Side-chain replacements in a minibinder against RidA

The surface that the binder covers on the enamine deaminase RidA, from Pseudomonadota, is made of strand residues, the end of a helix and the loops beside them. It offers a mixture of nonpolar side chains, charged groups and exposed backbone. The binder is a helical minibinder of 65 residues.

Target sequence: MVHSSTNGGTVGHIHRLESGRRLSEILVHDGRAFVSGQTADDPSQCIRGQTRQVLGSIDRLLRLAGTDRTRVLFANIWLRDLSDFDAMNEIWEDWIPEGCAPARATVAADLLGGDGVRIEIALQAAV

Starting binder sequence: GREEKLAELRKKYEEYAAGAKSAEQRKMLEEILGVGEDNISNAADPEEVARALENQLEVLEEIAQ

A model of the two together, with the target as the first chain:
């Protein structure tokens, strides 16, 4: 195996950002960012509004890691009700730049964070 | 080159860390420095180095406010 191991390459370091006792909102390891599941701050909004809030939170966290939405690798999307799938996708497709679609899984699930929460997204990005 | 960009990032980190208003803010600034150092060190070419520096300098400034 060949790897460029010159000054400045550091393998194994984990940078933990916005960390509490239970989780880090985002961490960076070996050129990849891992974003904890995000839900809307105001879950009284409709699915489109909640999706925008979640993606805005993800934008902020990715920026802390030095990356952005063009470099998303994998996204997990949980919906409380699968009838929201098309409306969520309208916002998602507007957010993901053309040619940058990541791997993705979308499934139904009960969601934590209150009765009104309709969507949660966790993802990984290249840095 | 890379060394100059790493030095610039560290210098700004030190300026902001000296003014940190809490241990939590100081810790956040330190983690942002670490991310930036890794991104600059691992960048493939000078354009990526410049972008990595610019991004992390902006993030440091925002955290310091």
């Amino acid at each position: 195996m060949v790897h460029s191991s010159t000054n400045g390459g550091t393998v194994g370091h984990i940078h933990r950002l916005e960390s509490g006792r239970r989780l880090s909102e985002i961490l960076v390891h070996d050129g990849r960012a891992f974003v904890s599941g995000q839900t809307a701050d105001d879950p009284s909004q409709c699915i489109r509004g909640q999706t925008r809030q979640v993606l805005g939170s993800i934008d902020r966290l990715l920026r802390l890691a030095g990356t952005d939405r063009t470099r998303v690798l994998f996204a997990n999307i949980w919906l409380r009700d699968l009838s929201d799938f098309d409306a969520m996708n309208e916002i998602w497709e507007d957010w993901i730049p053309e040619g940058c679609a990541p791997a993705r899984a979308t499934v139904a699930a009960d969601l934590l964070g209150g009765d009104g929460v309709r969507i949660e997204i966790a993802l990984q990005a290249a840095v | 080159g890379r060394e100059e960009k790493l030095a610039e990032l560290r210098k700004k980190y030190e300026e902001y860390a000296a003014g940190a208003k809490s241990a939590e803010q100081r810790k956040m600034l330190e983690e942002i420095l670490g991310v930036g150092e890794d991104n600059i060190s691992n960048a493939a070419d000078p354009e990526e180095v410049a972008r990595a520096l610019e991004n992390q300098l902006e993030v440091l400034e925002e955290i310091a406010q």

Every structure and every effect on binding described here comes from computation, not experiment.

In the starting model, helix 2 of the binder lays E31, I32 and V35 against a patch formed by target H15, L17, L64 and A65, while its D38 and N39 supply hydrogen bonds. Helix 3 gathers N55, E58, V59 and E62 around target R63. Each round makes one or more replacements in the parent sequence, the best binder design up to that point.

1. Q56->H alters a helix 3 glutamine that only grazes target R63, L64, A65 and G66. With the histidine in place, the target is predicted to be engaged about as well as by the parent sequence, which is retained. H56 merely brushes target L64, A65 and G66, so one marginal contact appears to stand in for another.

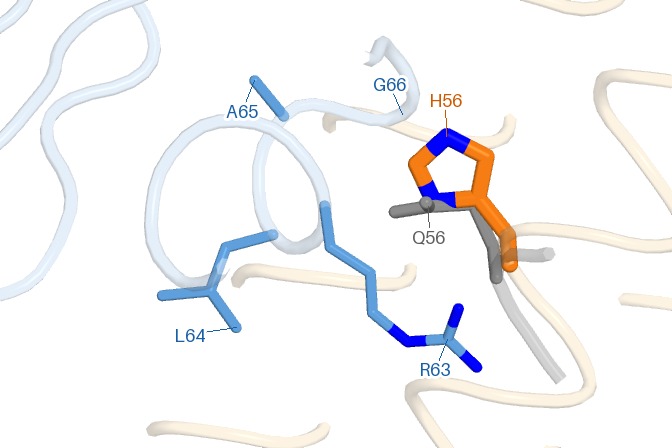
Q56->H beside target R63, L64, A65 and G66, with the old side chain in gray, the new one in orange and target residues in blue. These views use one predicted model apiece and draw its polar contacts as dashes; some don't hold up in repeat predictions, and the text doesn't count them.

2. D38->L replaces a helix 2 aspartate that rests against target H15 and hydrogen-bonds to it. The computed effect on binding is unfavorable, and D38 stays. The variant cannot be placed reliably on the target. Leucine probably gives up the hydrogen bond without supplying enough contact in return.

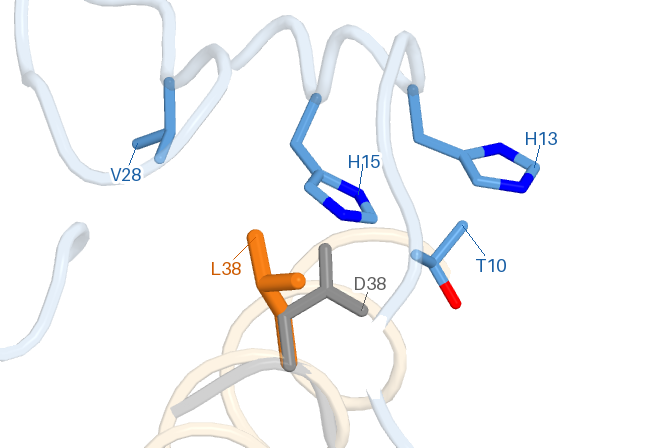
D38->L, overlaid on the earlier design's pose, with target T10, H13, H15 and V28.

3. M28->Y/V35->N changes two helix 2 residues: the methionine skims target E18, and the valine sits against target H15, L17 and A65. With this pair, the design is expected to rank below the parent sequence as a binder, and it is set aside. No dependable binding arrangement emerges. A polar amide may be a poor match for the largely nonpolar patch under V35, although the tyrosine could also be responsible.

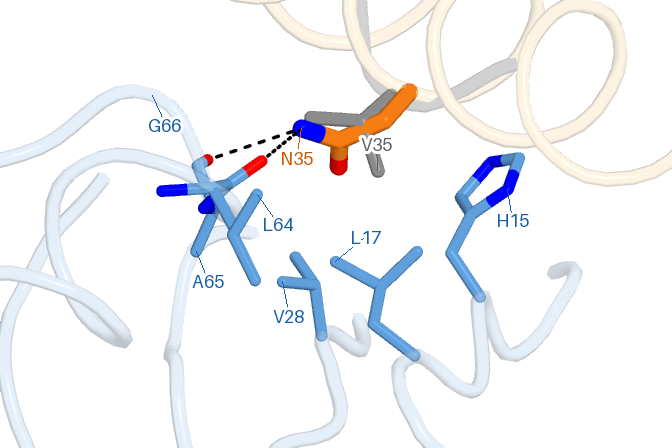
V35->N with target H15, L17, V28, L64, A65 and G66.

4. S41->R/Q56->Y replaces a helix 2 serine in faint contact with target G8, along with the glutamine lying loosely beside target R63 to G66. Predicted binding improves over the parent sequence, and both replacements are carried forward. R41 lies against target G8, while Y56 presses on target L64 and G66 and hydrogen-bonds to the backbone of L64, A65 and G66. Binder V59 loses its packing on target R63. Helix ends expose backbone groups that lack partners, which plausibly suits the tyrosine hydroxyl, but the gain belongs to the pair.

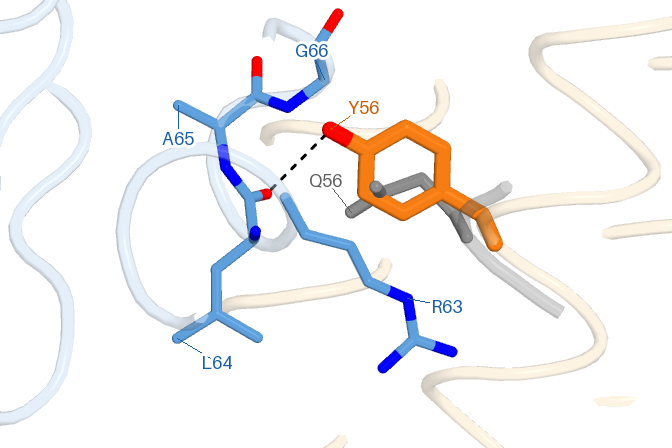
Q56->Y with target R63, L64, A65 and G66.

5. D38->S/E62->H removes two acidic side chains, one hydrogen-bonded to target H15 and the other, on helix 3, salt-bridged to target R63. For this variant the predicted affinity declines sharply, and the parent sequence stands. Its position on the target is uncertain. Serine may be too short to reach H15, and a mostly neutral histidine is a weak substitute for a carboxylate beside arginine, so both helices may lose an attachment.

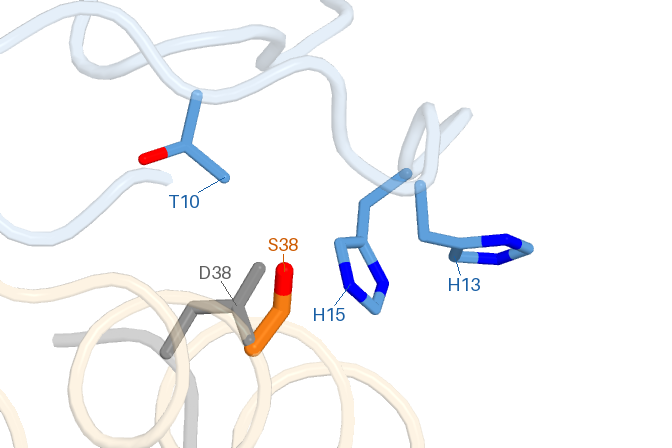
D38->S with target T10, H13 and H15.

6. N39->T exchanges a helix 2 asparagine that hydrogen-bonds to the backbone of target A65. The modelled effect on binding is strongly negative, so N39 is kept. No trustworthy complex is obtained, but the loss traces to this one position. Threonine is shorter and branches close to the backbone, and its hydroxyl probably cannot reach the site that the amide serves.

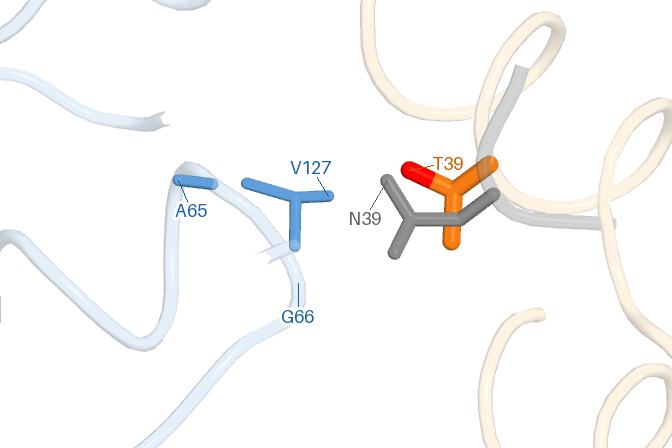
N39->T with target A65, G66 and V127.

7. R41->K/Y56->F alters the arginine lying on target G8 and the tyrosine bonded to the backbone of target L64, A65 and G66. With these replacements in place, the target is predicted to be engaged less well than by the parent sequence, and neither is adopted. K41 only grazes target G8 and G9, and F56 makes no lasting contact. Binder V59 regains its packing on target R63, while binder E58 loses its salt bridge there. Phenylalanine lacks only the hydroxyl, which suggests that this group holds the ring in place, though the lysine may share the cost.

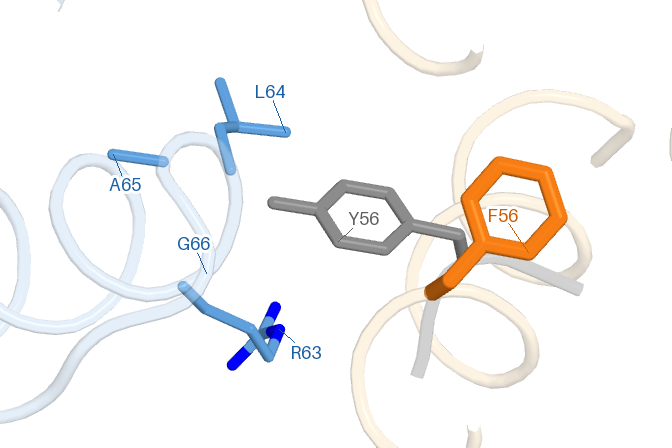
Y56->F with target R63, L64, A65 and G66.

8. G19->K adds a side chain at a helix 1 position that has no steady contact with the target. The computed effect on binding is essentially null, and the parent sequence is unchanged. The lysine finds no regular partner either, presumably because it lies away from the interface.

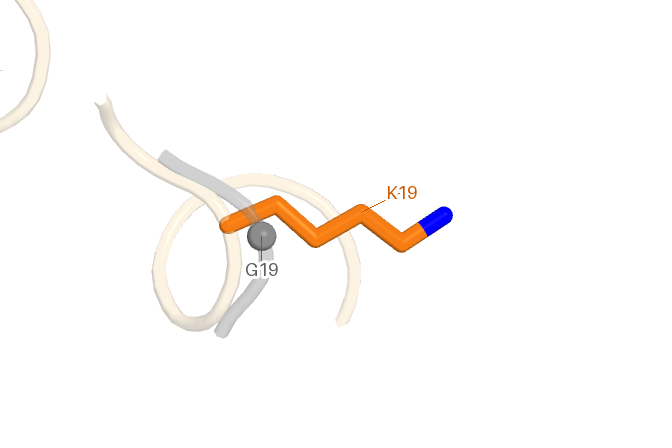
G19->K, with no target residue close enough to be drawn.

9. E31->W/D38->S replaces the helix 2 glutamate resting on target L17 and the aspartate bonded to target H15. The resulting binder is expected to rank far below the parent sequence and is dropped. The modelling settles on no reliable placement. The indole may be too bulky beside L17, or the aspartate's bond may be missed. Both variants carrying S38 fare badly, but neither tests it alone.

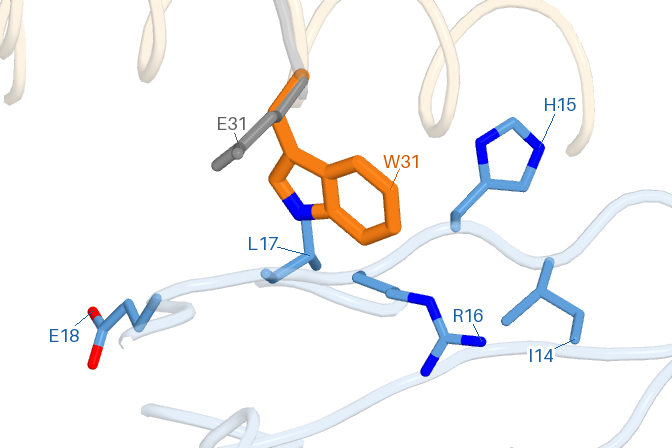
E31->W, overlaid on the earlier design's pose, with target I14, H15, R16, L17 and E18.

10. R2->K/V59->I changes a helix 1 arginine with no sustained target contact and a helix 3 valine now only lightly touching target R63 and L64. Modelled binding improves, and the variant becomes the parent sequence. K2 remains out of steady contact, whereas I59 fits against both R63 and L64. The extra carbon of isoleucine probably fills a small gap, although a contribution from K2 is not excluded.

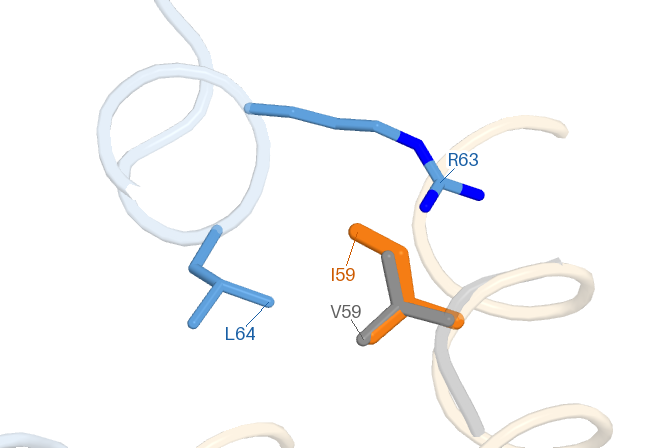
V59->I with target R63 and L64.

11. K27->N/G34->H affects two helix 2 residues with glancing contacts, the lysine to target S19 and the glycine to target H15. The predicted affinity of this variant declines, and it is not carried forward. N27 has no stable partner, H34 leans on target N7, and binder N39 loses its hydrogen bond to target A65. The added bulk at position 34 may nudge helix 2 enough to break that bond, but the two replacements cannot be separated.

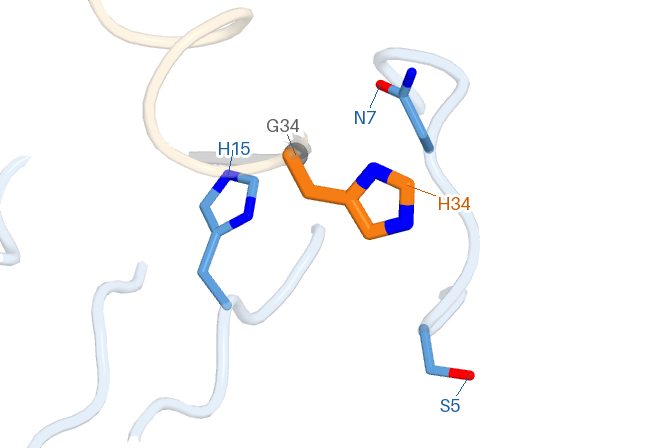
G34->H with target S5, N7 and H15.

12. D38->Y replaces the aspartate, which in the current parent sequence lies against target H15 and hydrogen-bonds both to it and to the backbone of target G9. The predicted effect on binding is positive, and Y38 is adopted. The tyrosine packs against target H15 and V28 and hydrogen-bonds to the backbone of target G31. Binder E31 gains a bond to the backbone of target E18, and binder V35 again settles on target L17. The position evidently does not require a charge. Unlike leucine or serine, tyrosine combines a broad ring with a far-reaching polar tip, which may more than repay the lost bonds.

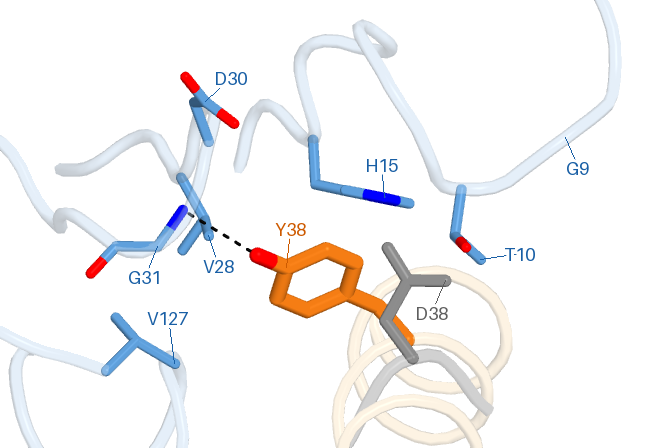
D38->Y with target G9, H15, V28, D30 and G31.

13. A52->R/N55->L changes two helix 3 residues without steady target contacts, N55 having by now lost its initial bond to the backbone of target R63. With both in place, the target is predicted to be engaged better than by the parent sequence, and both are kept. L55 rests on target R63, while R52 finds no lasting partner. Binder E31 gains contact with target R16, and binder V35 loses its packing on target A65. Leucine plausibly covers the nonpolar stem of R63, though R52 could help in a way the contacts do not show.

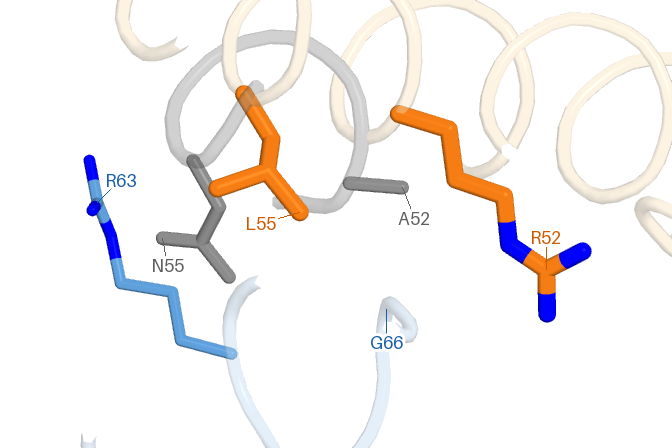
A52->R/N55->L with target R63 and G66.

14. Y38->D/R41->E substitutes acidic residues for the tyrosine that meets target H15, V28 and G31 and the arginine now resting on target N7. The computed effect on binding is highly unfavorable, and the parent sequence is retained. No binding geometry is predicted with confidence. Earlier designs dock with D38, so the glutamate probably adds to the cost of losing the tyrosine.

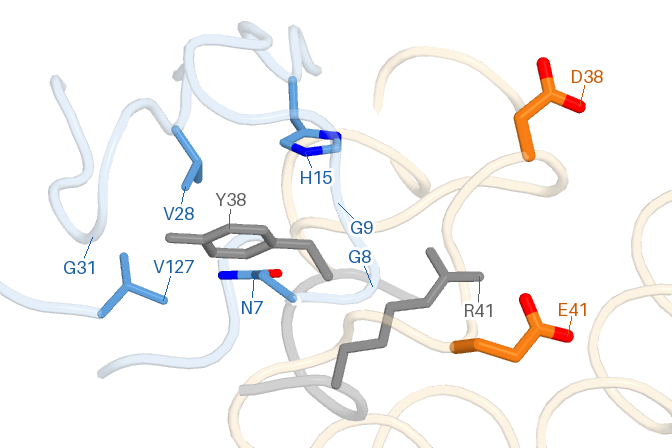
Y38->D/R41->E, overlaid on the earlier design's pose, with target N7, G8, H15, V28 and G31.

15. R41->E/Y56->M reverses the charge beside target N7 and replaces the tyrosine bonded to the backbone of target L64, A65 and G66. This binder is expected to rank far below the parent sequence and is discarded. Its contacts cannot be assigned reliably. Methionine has no hydroxyl to reproduce the backbone bonds, and E41 again accompanies a large loss, so either or both may be at fault.

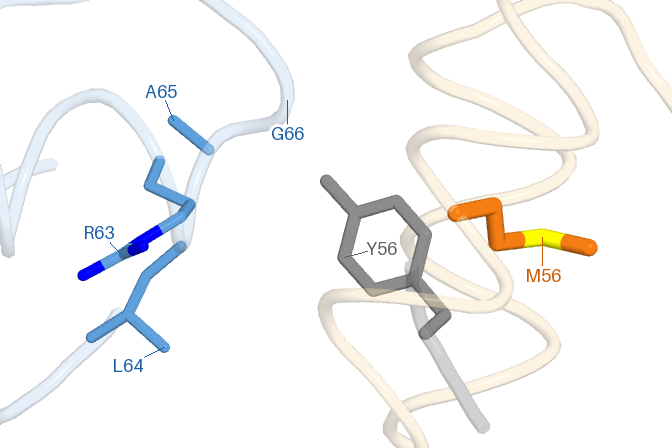
Y56->M with target R63, L64, A65 and G66.

16. Y56->M/I59->V replaces the same tyrosine and shortens the isoleucine lying on target R63 and L64. The predicted affinity declines steeply, and the parent sequence stands. V59 still meets both residues, but M56 only brushes target L64 and G66, and the binder shifts. Binder M28, E31 and V35 gain contacts with target E18, H15 and A65, respectively, while K27 loses its hydrogen bonds to target S19 and E31 leaves target R16. Losing the tyrosine's bonds seems the likelier cause, though it is not isolated.

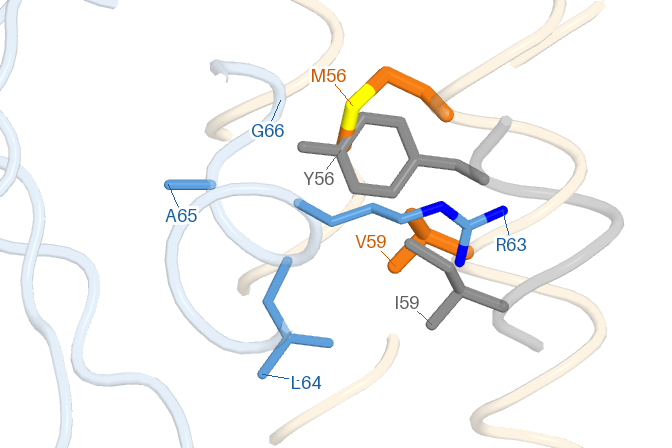
Y56->M/I59->V with target R63, L64, A65 and G66.

The best design overall is that of round 13, which carries R2->K/D38->Y/S41->R/A52->R/N55->L/Q56->Y/V59->I. It is predicted to bind far better than the starting design, and its interface is modelled with confidence.

Final binder sequence: GKEEKLAELRKKYEEYAAGAKSAEQRKMLEEILGVGEYNIRNAADPEEVARRLELYLEILEEIAQ

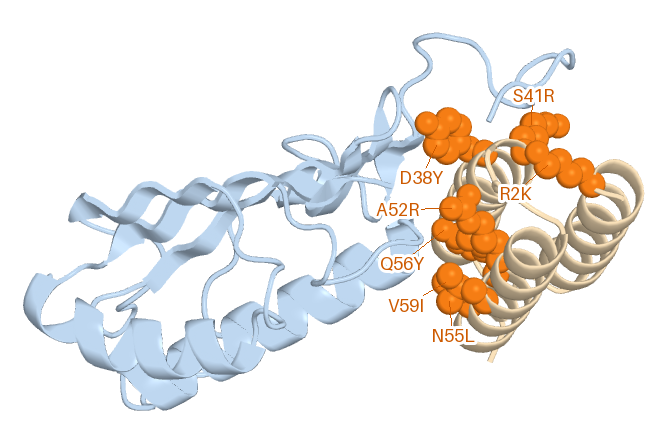
The whole final complex, with the target in pale blue, the binder in pale orange and the side chains that differ from the start as orange spheres.

The predictions favor a binder that surrounds a nonpolar core with hydrogen bonds to the target's backbone. On helix 2, I32 and V35 provide that core against target L64, H15, L17 and V28. Tyrosine is preferred at binder position 38, where it spans target H15 and V28 and reaches G31, and asparagine at 39, where it bonds to target A65. The long polar side chains of binder K27, E31 and R41 meet target R16 to S19 and N7. On helix 3, the models favor tyrosine at 56 for the backbone of target L64 to G66, together with leucine at 55, isoleucine at 59 and glutamates at 58 and 62, which suit the stem and the charge of target R63.

The clearest things to avoid are threonine at binder position 39 and leucine at 38, each tested alone. Paired replacements also argue, less directly, against asparagine at 35, serine at 38, added bulk at 31 or 34, an acid at 41, and loss of the hydroxyl at 56 or the carboxylate at 62.